# Fitting a nanobody to ribosomal protein bS6

An exposed β-sheet poses a mixed chemical problem: a binder must cover its greasy side chains while leaving the charged groups between them paired or in water. Here the sheet belongs to small ribosomal subunit protein bS6 from Deferribacterales, and the binder is a 124-residue nanobody. Every structure and binding outcome below comes from computation, not measurement.

Target sequence: MRVYETLFIVKPDLSQEDANKVFEQFKELIVKHNGKILHEEVWGKKTLAYKIQKFSEGYYFLINFEAEADFPKELERRFRLNESVIRFIVIKIDGKKFKLRNQPKKEETTPEEPKETVEEAKNEE

Starting nanobody: EVQLVESGGGVVQPGGSLRLSCAASGFTLSDSMVYWYRQAAGIERELIASIAYGGIIMYVDSVKGRFTISRDNSENTMYLQMNSLRAEDTGLYYCAAREPGQYPRGGKYPPGYWGQGTLVTVSS

Predicted starting complex, target first:
Amino acid sequence: MRVYETLFIVKPDLSQEDANKVFEQFKELIVKHNGKILHEEVWGKKTLAYKIQKFSEGYYFLINFEAEADFPKELERRFRLNESVIRFIVIKIDGKKFKLRNQPKKEETTPEEPKETVEEAKNEE
Amino acid sequence: EVQLVESGGGVVQPGGSLRLSCAASGFTLSDSMVYWYRQAAGIERELIASIAYGGIIMYVDSVKGRFTISRDNSENTMYLQMNSLRAEDTGLYYCAAREPGQYPRGGKYPPGYWGQGTLVTVSS
Repeated sequence: MRVYETLFIVKPDLSQEDANKVFEQFKELIVKHNGKILHEEVWGKKTLAYKIQKFSEGYYFLINFEAEADFPKELERRFRLNESVIRFIVIKIDGKKFKLRNQPKKEETTPEEPKETVEEAKNEE
Repeated sequence: EVQLVESGGGVVQPGGSLRLSCAASGFTLSDSMVYWYRQAAGIERELIASIAYGGIIMYVDSVKGRFTISRDNSENTMYLQMNSLRAEDTGLYYCAAREPGQYPRGGKYPPGYWGQGTLVTVSS
């Protein structure tokens, strides 16, 4: 299992709801191929600096996921086949770097695993 | 340690221009998504421009055509060229970045690294 990040853009002439359905389809694809969703972002519709397929806007989605090494090729193939996806990129992530960057920060959280400790000093002889 | 250091802010008349710089250390900007945000007094910080993976550039409508985001990979520095400045552009400008796989800090989809901000004032 290796860690990946994908960013893809969905054509803007869909509603946000329909663009989200495309997003859900690709999340399901990842899980169906024994992948695991680690993190997801929905950026909404953004203006592009240049046109892609004659569009000047697009809905941006980002997913961090784990998957087998052969899955990114299938993901890219499925992106290319989906007429609603106008751009995509899939990036392999160094697993050690990913773990280091995303370690929980030091935060004052009280763990809730009370070990019952009866503080019975000597009350019996 | 990772740092982003903005510079180039200042006072400028309406219609004028400024070029903001953001120098990065501790990571490679060319491998990262990079952003400019601005914050006017009393308002939430807003994304105004970014360069995503593969060189995809985004602008919000209010700055499109007036602002240009760019990156010099040999200097590990990104820029925001601001033209035709208006009073409404006054605010604190932050550069920011996200390396691949970096979880956002601060909840919503914010970048993982932030600069300290540079002040831009547009007034007569």

Numbering is sequential along each chain and follows no antibody scheme. At the start, the binder's CDR2 lies across the sheet and reaches target A49 in a neighbouring loop. CDR3 spans the sheet's acidic E5 and E41 and a target helix carrying F98, R101 and N102. Each variant is made from and compared with the template, meaning the best design so far.

## 1. E99->Y

If the binder carries E99->Y, does binding get stronger? No, it is predicted to weaken.

Binder E99 in CDR3 rests against target R101 and forms a salt bridge with it. Tyrosine cannot supply that negative charge, a likely reason the variant has no reliable bound arrangement. The template keeps E99.

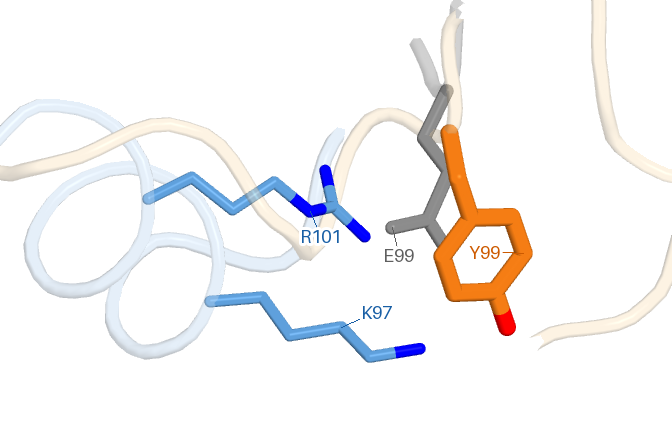
E99->Y is overlaid on the template's pose, with the old side chain gray, the new one orange and target K97 and R101 blue. In every panel, a dashed line is a polar contact in that particular model; some don't hold up in repeat predictions, and the text doesn't count them.

## 2. A52->W and Y103->F

Can we adopt A52->W and Y103->F without losing binding? Yes, binding is expected to improve.

Binder A52 only grazes target L7, whereas tryptophan reaches target L7, W43, Y60 and V118. Binder F103 keeps the tyrosine's contacts with target H39, F98 and N102 and adds N64. The binder shifts, and its R98 loses a salt bridge to target E5. Extra buried surface may explain the gain, but neither mutation can be credited alone. Both enter the template.

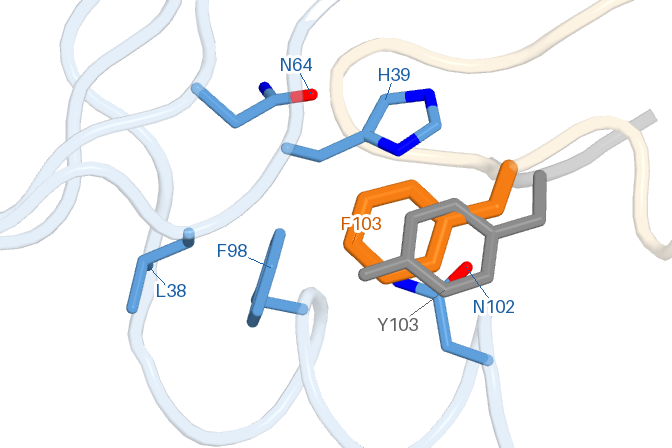
Y103->F appears beside target H39, N64, F98 and N102, with the old binder overlaid on the new pose.

## 3. P100->S

If we swap in P100->S, does the binder hold the target any differently? Yes, its predicted grip is much weaker.

Binder P100 touches target I93, and its backbone hydrogen-bonds to target R101. With serine, no dependable placement emerges. Losing the ring removes nonpolar surface and may loosen CDR3. Proline stays.

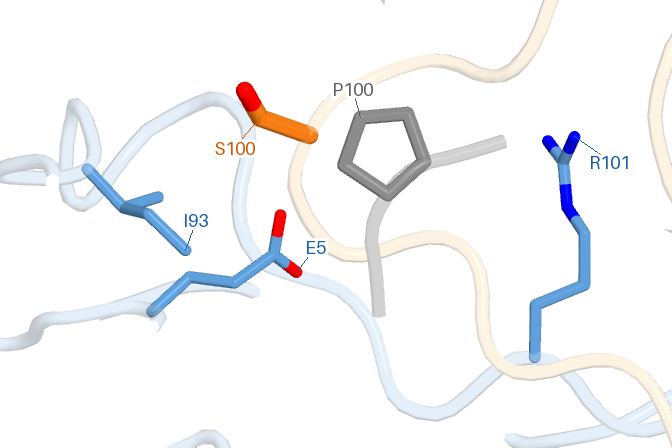
P100->S is shown with target E5, I93 and R101.

## 4. G54->Y

Can the G54->Y variant out-bind the template? No, it is predicted to fall short.

Binder G54 in CDR2 just brushes target I89, and the tyrosine variant cannot be placed with confidence. The loop may need glycine's backbone freedom or lack room for a ring. Glycine stays.

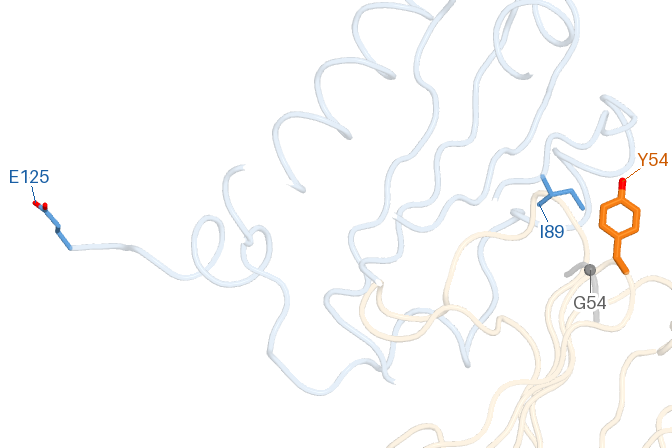
G54->Y is shown with target I89 and E125.

## 5. P110->L

What happens to affinity when P110->L is introduced? Predicted affinity rises sharply.

Neither residue at this CDR3 position makes steady contact with the target. The binder repositions, however, bringing its W52 against target K46, its I56 against target Y60 and its Y109 against target E41. The benefit seems indirect, perhaps because removing proline lets the loop settle differently. L110 joins the template.

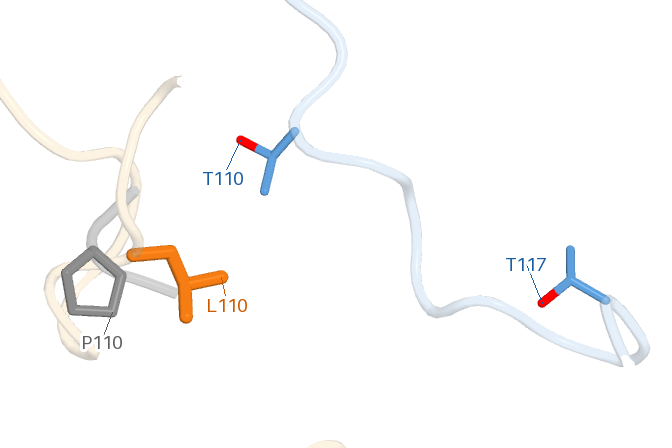
P110->L is shown with target T110 and T117.

## 6. W52->A and Q102->M

Does binding get worse or better with W52->A and Q102->M? Much worse, according to the prediction.

Binder W52 covers target W43, K46 and Y60, while binder Q102 only skims target R101 and N102. The variant has no convincing docked position. Stripping away the large ring is a plausible cause, but methionine's share cannot be separated. Neither mutation is kept.

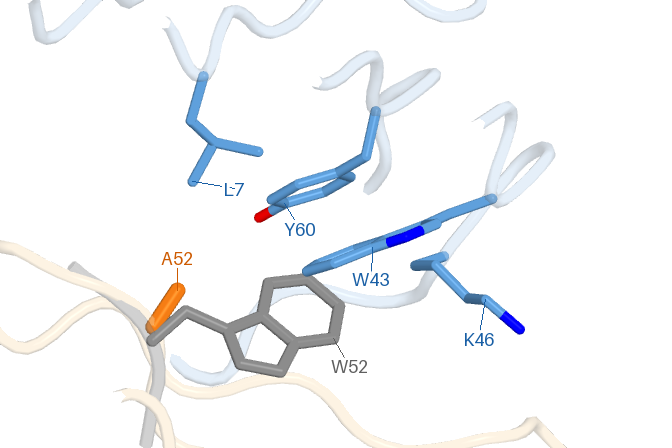
W52->A is shown with target L7, W43, K46 and Y60.

## 7. P104->R

If the binder carries P104->R, does binding strengthen? No, it is predicted to weaken greatly.

Binder P104 in CDR3 sits against target H39 and E41. Arginine instead meets target T110, and the binder moves. Binder R98 regains its salt bridge to target E5, apparently too little to offset losing proline's compact fit on the sheet. The template is unchanged.

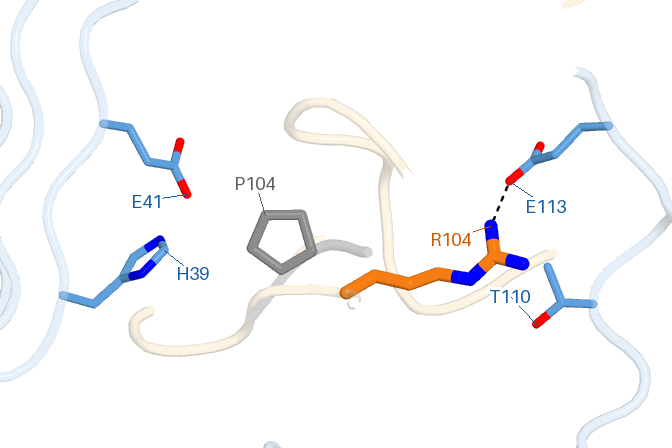
P104->R is shown with target H39, E41, T110 and E113.

## 8. R98->H

Can we adopt R98->H without losing binding? No, predicted binding drops steeply.

Binder R98 in CDR3 forms a salt bridge with target E41. Histidine is shorter and mostly uncharged at neutral pH, so it probably cannot replace that pairing. No trustworthy complex results, and arginine stays.

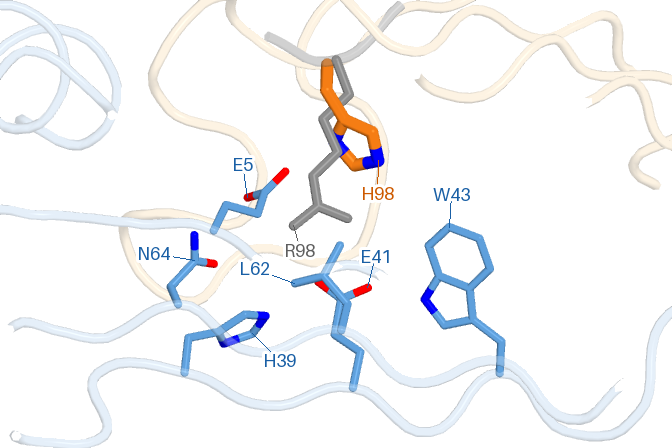
R98->H is overlaid on the template's pose near target E5, E41, W43 and L62.

## 9. P100->I

If we swap in P100->I, does the binder's hold change? Yes, it is predicted to lose much of its hold.

Isoleucine could in principle replace proline's nonpolar contact with target I93, yet the variant has no reliable placement. Together with the serine result, this suggests that proline's shape matters more than greasiness, perhaps by presenting the backbone to target R101. The mutation is dropped.

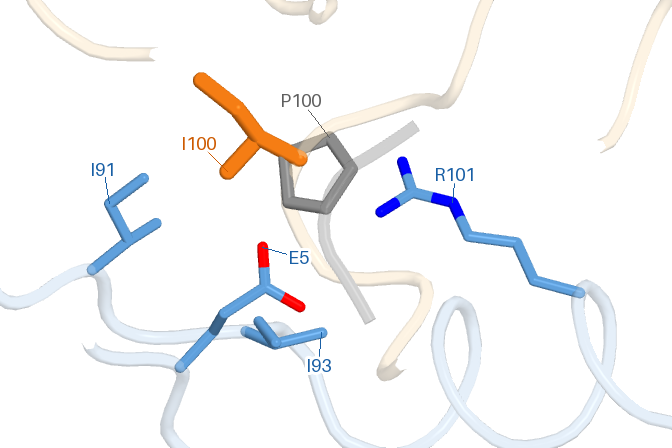
P100->I is overlaid on the template's pose near target I91, I93 and R101.

## 10. W52->V

Can the W52->V variant out-bind the template? Yes, it is predicted to do so.

Binder W52 contacts target W43, K46 and Y60. Valine keeps target W43 and picks up L7, while binder M58 now reaches target Y60. A compact, branched side chain seems to fit this hydrophobic patch while leaving room for its neighbours. V52 enters the template.

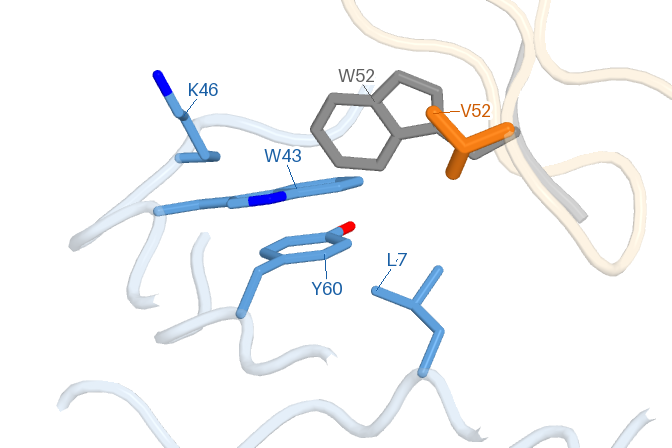
W52->V is shown with target L7, W43, K46 and Y60.

## 11. P100->Y and F103->P

What happens to affinity with P100->Y and F103->P? Computed affinity falls a long way.

Binder P100 contacts target I93 and R101. Binder F103 nestles among target H39, N64, F98 and N102, with a backbone hydrogen bond to the last. The variant finds no dependable fit, possibly because moving a proline and an aromatic ring reshapes CDR3. Neither mutation can be blamed alone, and both are dropped.

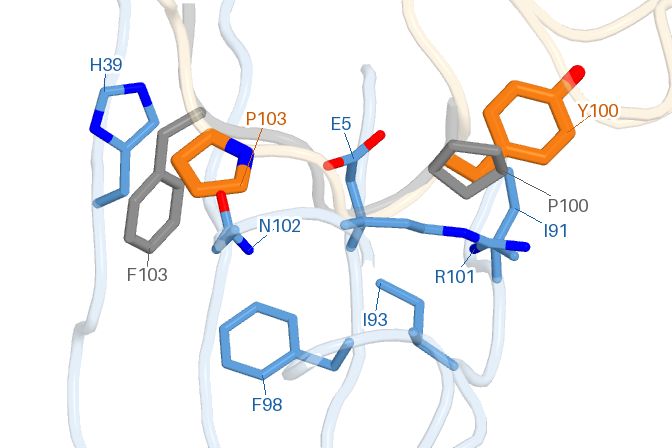
P100->Y and F103->P are overlaid on the template's pose near target H39, I93, F98, R101 and N102.

## 12. R98->T

Is binding worse or better with R98->T? Far worse, the prediction says.

Short, neutral threonine cannot reproduce arginine's salt bridge to target E41, and the variant's position on the target is uncertain. As with histidine, the result suggests a need for both reach and positive charge. The template keeps R98.

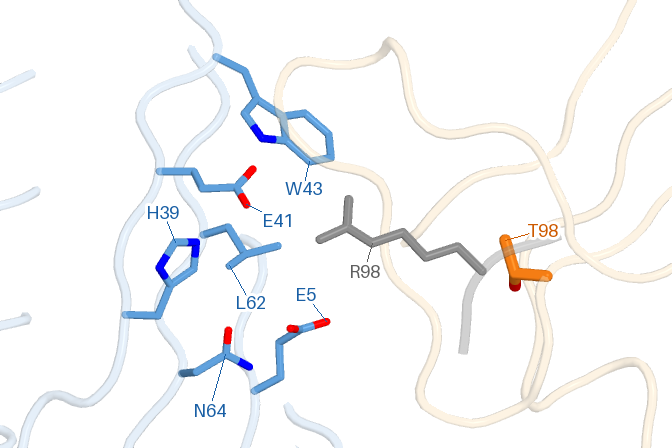
R98->T is shown with target E5, E41, W43 and L62.

## 13. G101->P

If the binder carries G101->P, does it bind more strongly? No, modelled binding becomes far weaker.

The backbone of binder G101 hydrogen-bonds to target E5 and N102. Proline removes the backbone NH, restricts rotation and adds bulk, any of which could explain why no credible complex emerges. Glycine stays.

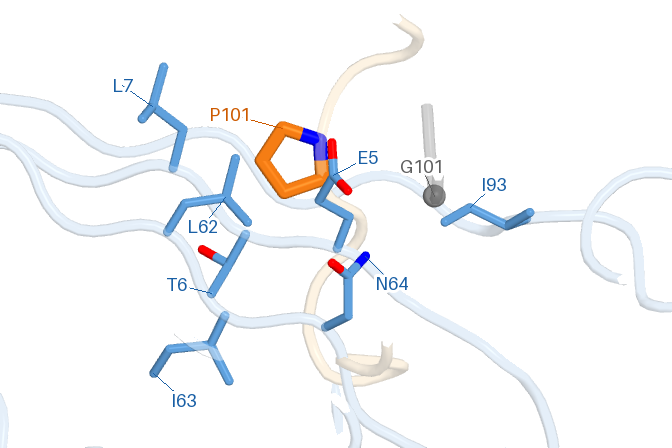
G101->P is overlaid on the template's pose near target E5, L7, L62 and N64.

## 14. V52->L and F103->P

Can we adopt V52->L and F103->P without losing binding? No, binding is expected to drop.

Binder L52 keeps target W43 but trades L7 for Y60. Binder P103 touches target R101 and N102, giving up target H39, N64 and F98 and the backbone hydrogen bond to N102. As the binder shifts, its P100 gains target I91 and its P104 loses target E41. The missing aromatic ring may be costly, though the two mutations are not separated. Neither is kept.

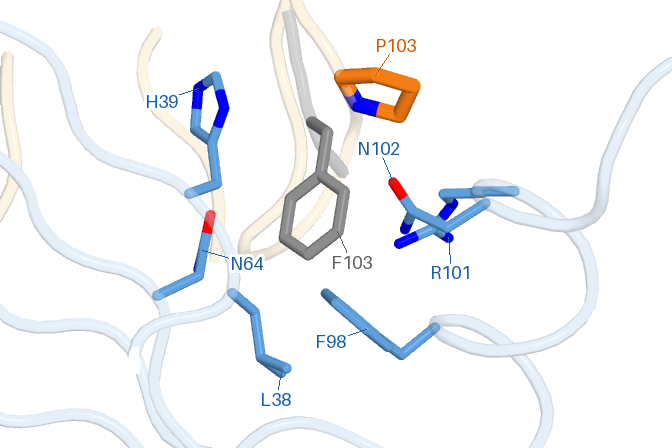
F103->P is shown with target H39, N64, F98, R101 and N102.

## 15. M58->Y and Y109->R

If we swap in M58->Y and Y109->R, does the binder hold on differently? Yes, its predicted hold is far looser.

Binder M58 lies against target K46 and Y60, whereas tyrosine only grazes target T47, T117 and E125. Binder Y109 covers target E41, V42 and W43 and hydrogen-bonds to the V42 backbone, while arginine scarcely reaches E41 and V42.

The binder moves, its V52 leaving target L7 and its P104 leaving target H39, although its P100 gains target I91. Binder framework residue E44 also nears the like-charged target E112. Lost packing in both loops probably contributes, and the template is unchanged.

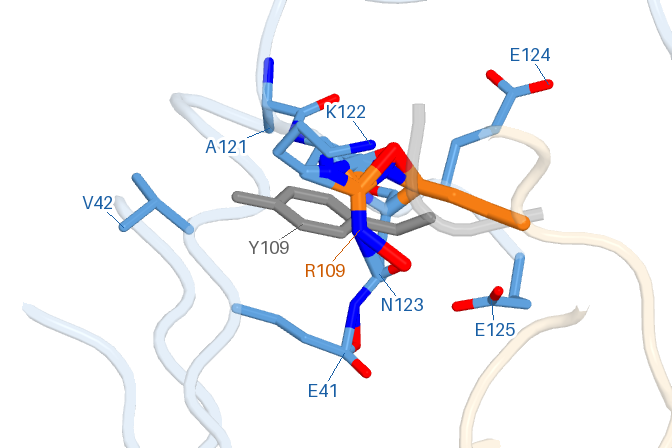
Y109->R is shown with target E41, V42 and A121 through E125.

## 16. Y53->L and Y113->D

Can the variant with Y53->L and Y113->D out-bind the template? No, it is predicted to fall far short.

Binder L53 keeps the tyrosine's contacts with target L7, I89 and I91, but loses the packing and hydrogen bond with target E5. Binder Y113 only brushes target K105, and aspartate makes no lasting contact. The binder shifts, losing backbone hydrogen bonds from its G54 to target R87 and its P100 to target R101, along with its Q102 contact with R101. Losing the Y53 hydroxyl may matter, but aspartate could also disturb CDR3. Both mutations are dropped.

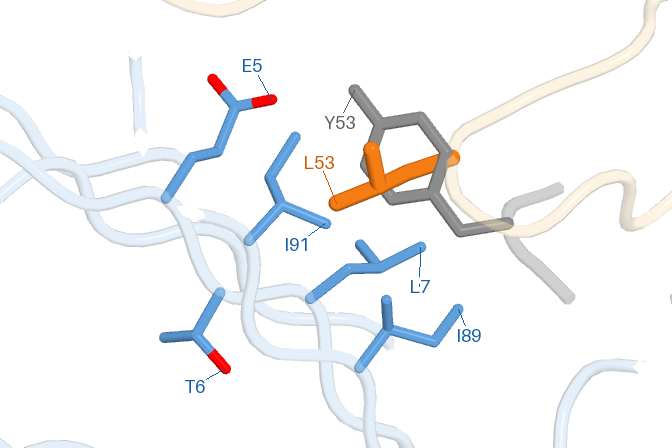
Y53->L is shown with target E5, L7, I89 and I91.

## 17. P100->K and Y109->R

What happens to affinity with P100->K and Y109->R? Predicted affinity falls.

Binder K100 keeps proline's contact with target I93 and backbone hydrogen bond to target R101, and adds target I91, so docking does not strictly require proline here. Binder M58 gains target W43. Binder R109 again barely reaches target E41 and V42, forfeiting tyrosine's packing and hydrogen bond. That loss is a plausible cause, though Y109->R is never tested alone. Neither mutation is kept.

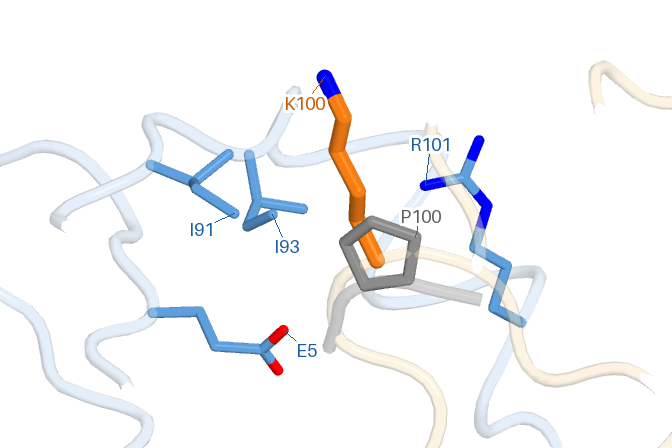
P100->K is shown with target E5, I91, I93 and R101.

## What this target wants

The best design is variant 10, which differs from the start by A52->V, Y103->F and P110->L. Its predicted binding is far better than the starting nanobody's, with moderate confidence in the modelled interface.

Final sequence: EVQLVESGGGVVQPGGSLRLSCAASGFTLSDSMVYWYRQAAGIERELIASIVYGGIIMYVDSVKGRFTISRDNSENTMYLQMNSLRAEDTGLYYCAAREPGQFPRGGKYLPGYWGQGTLVTVSS

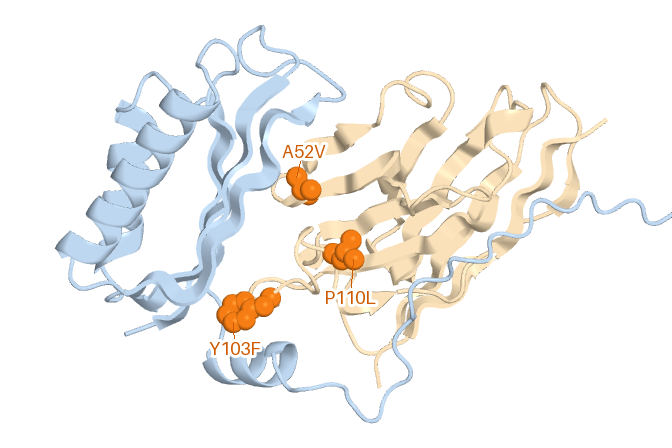
The final complex shows the target in pale blue, the binder in pale orange and the side chains that differ from the start as orange spheres.

In CDR2, the predictions favor compact, hydrophobic V52 against target L7 and W43, and a glycine at binder position 54. They retain binder Y53, which both covers nonpolar sheet residues and hydrogen-bonds to target E5. Binder I57 pairs its backbone with target A49, and flexible binder M58 rests on target K46 and Y60.

In CDR3, they favor two charge pairs: binder R98 with target E41, and binder E99 with target R101. Binder P100, G101 and P104 appear to shape the loop for close contact. Aromatic binder F103 sits between the target's sheet and helix, and aromatic binder Y109 lies along target E41 to W43. Leucine is favored over proline at binder position 110, despite making no steady contact.

The predictions argue against neutralizing either charge pair, adding bulk at binder G54 or G101, or replacing binder P100 or P104. Removing the aromatic rings at binder positions 53, 103 and 109 also looks unfavorable, though that evidence comes only from paired mutations.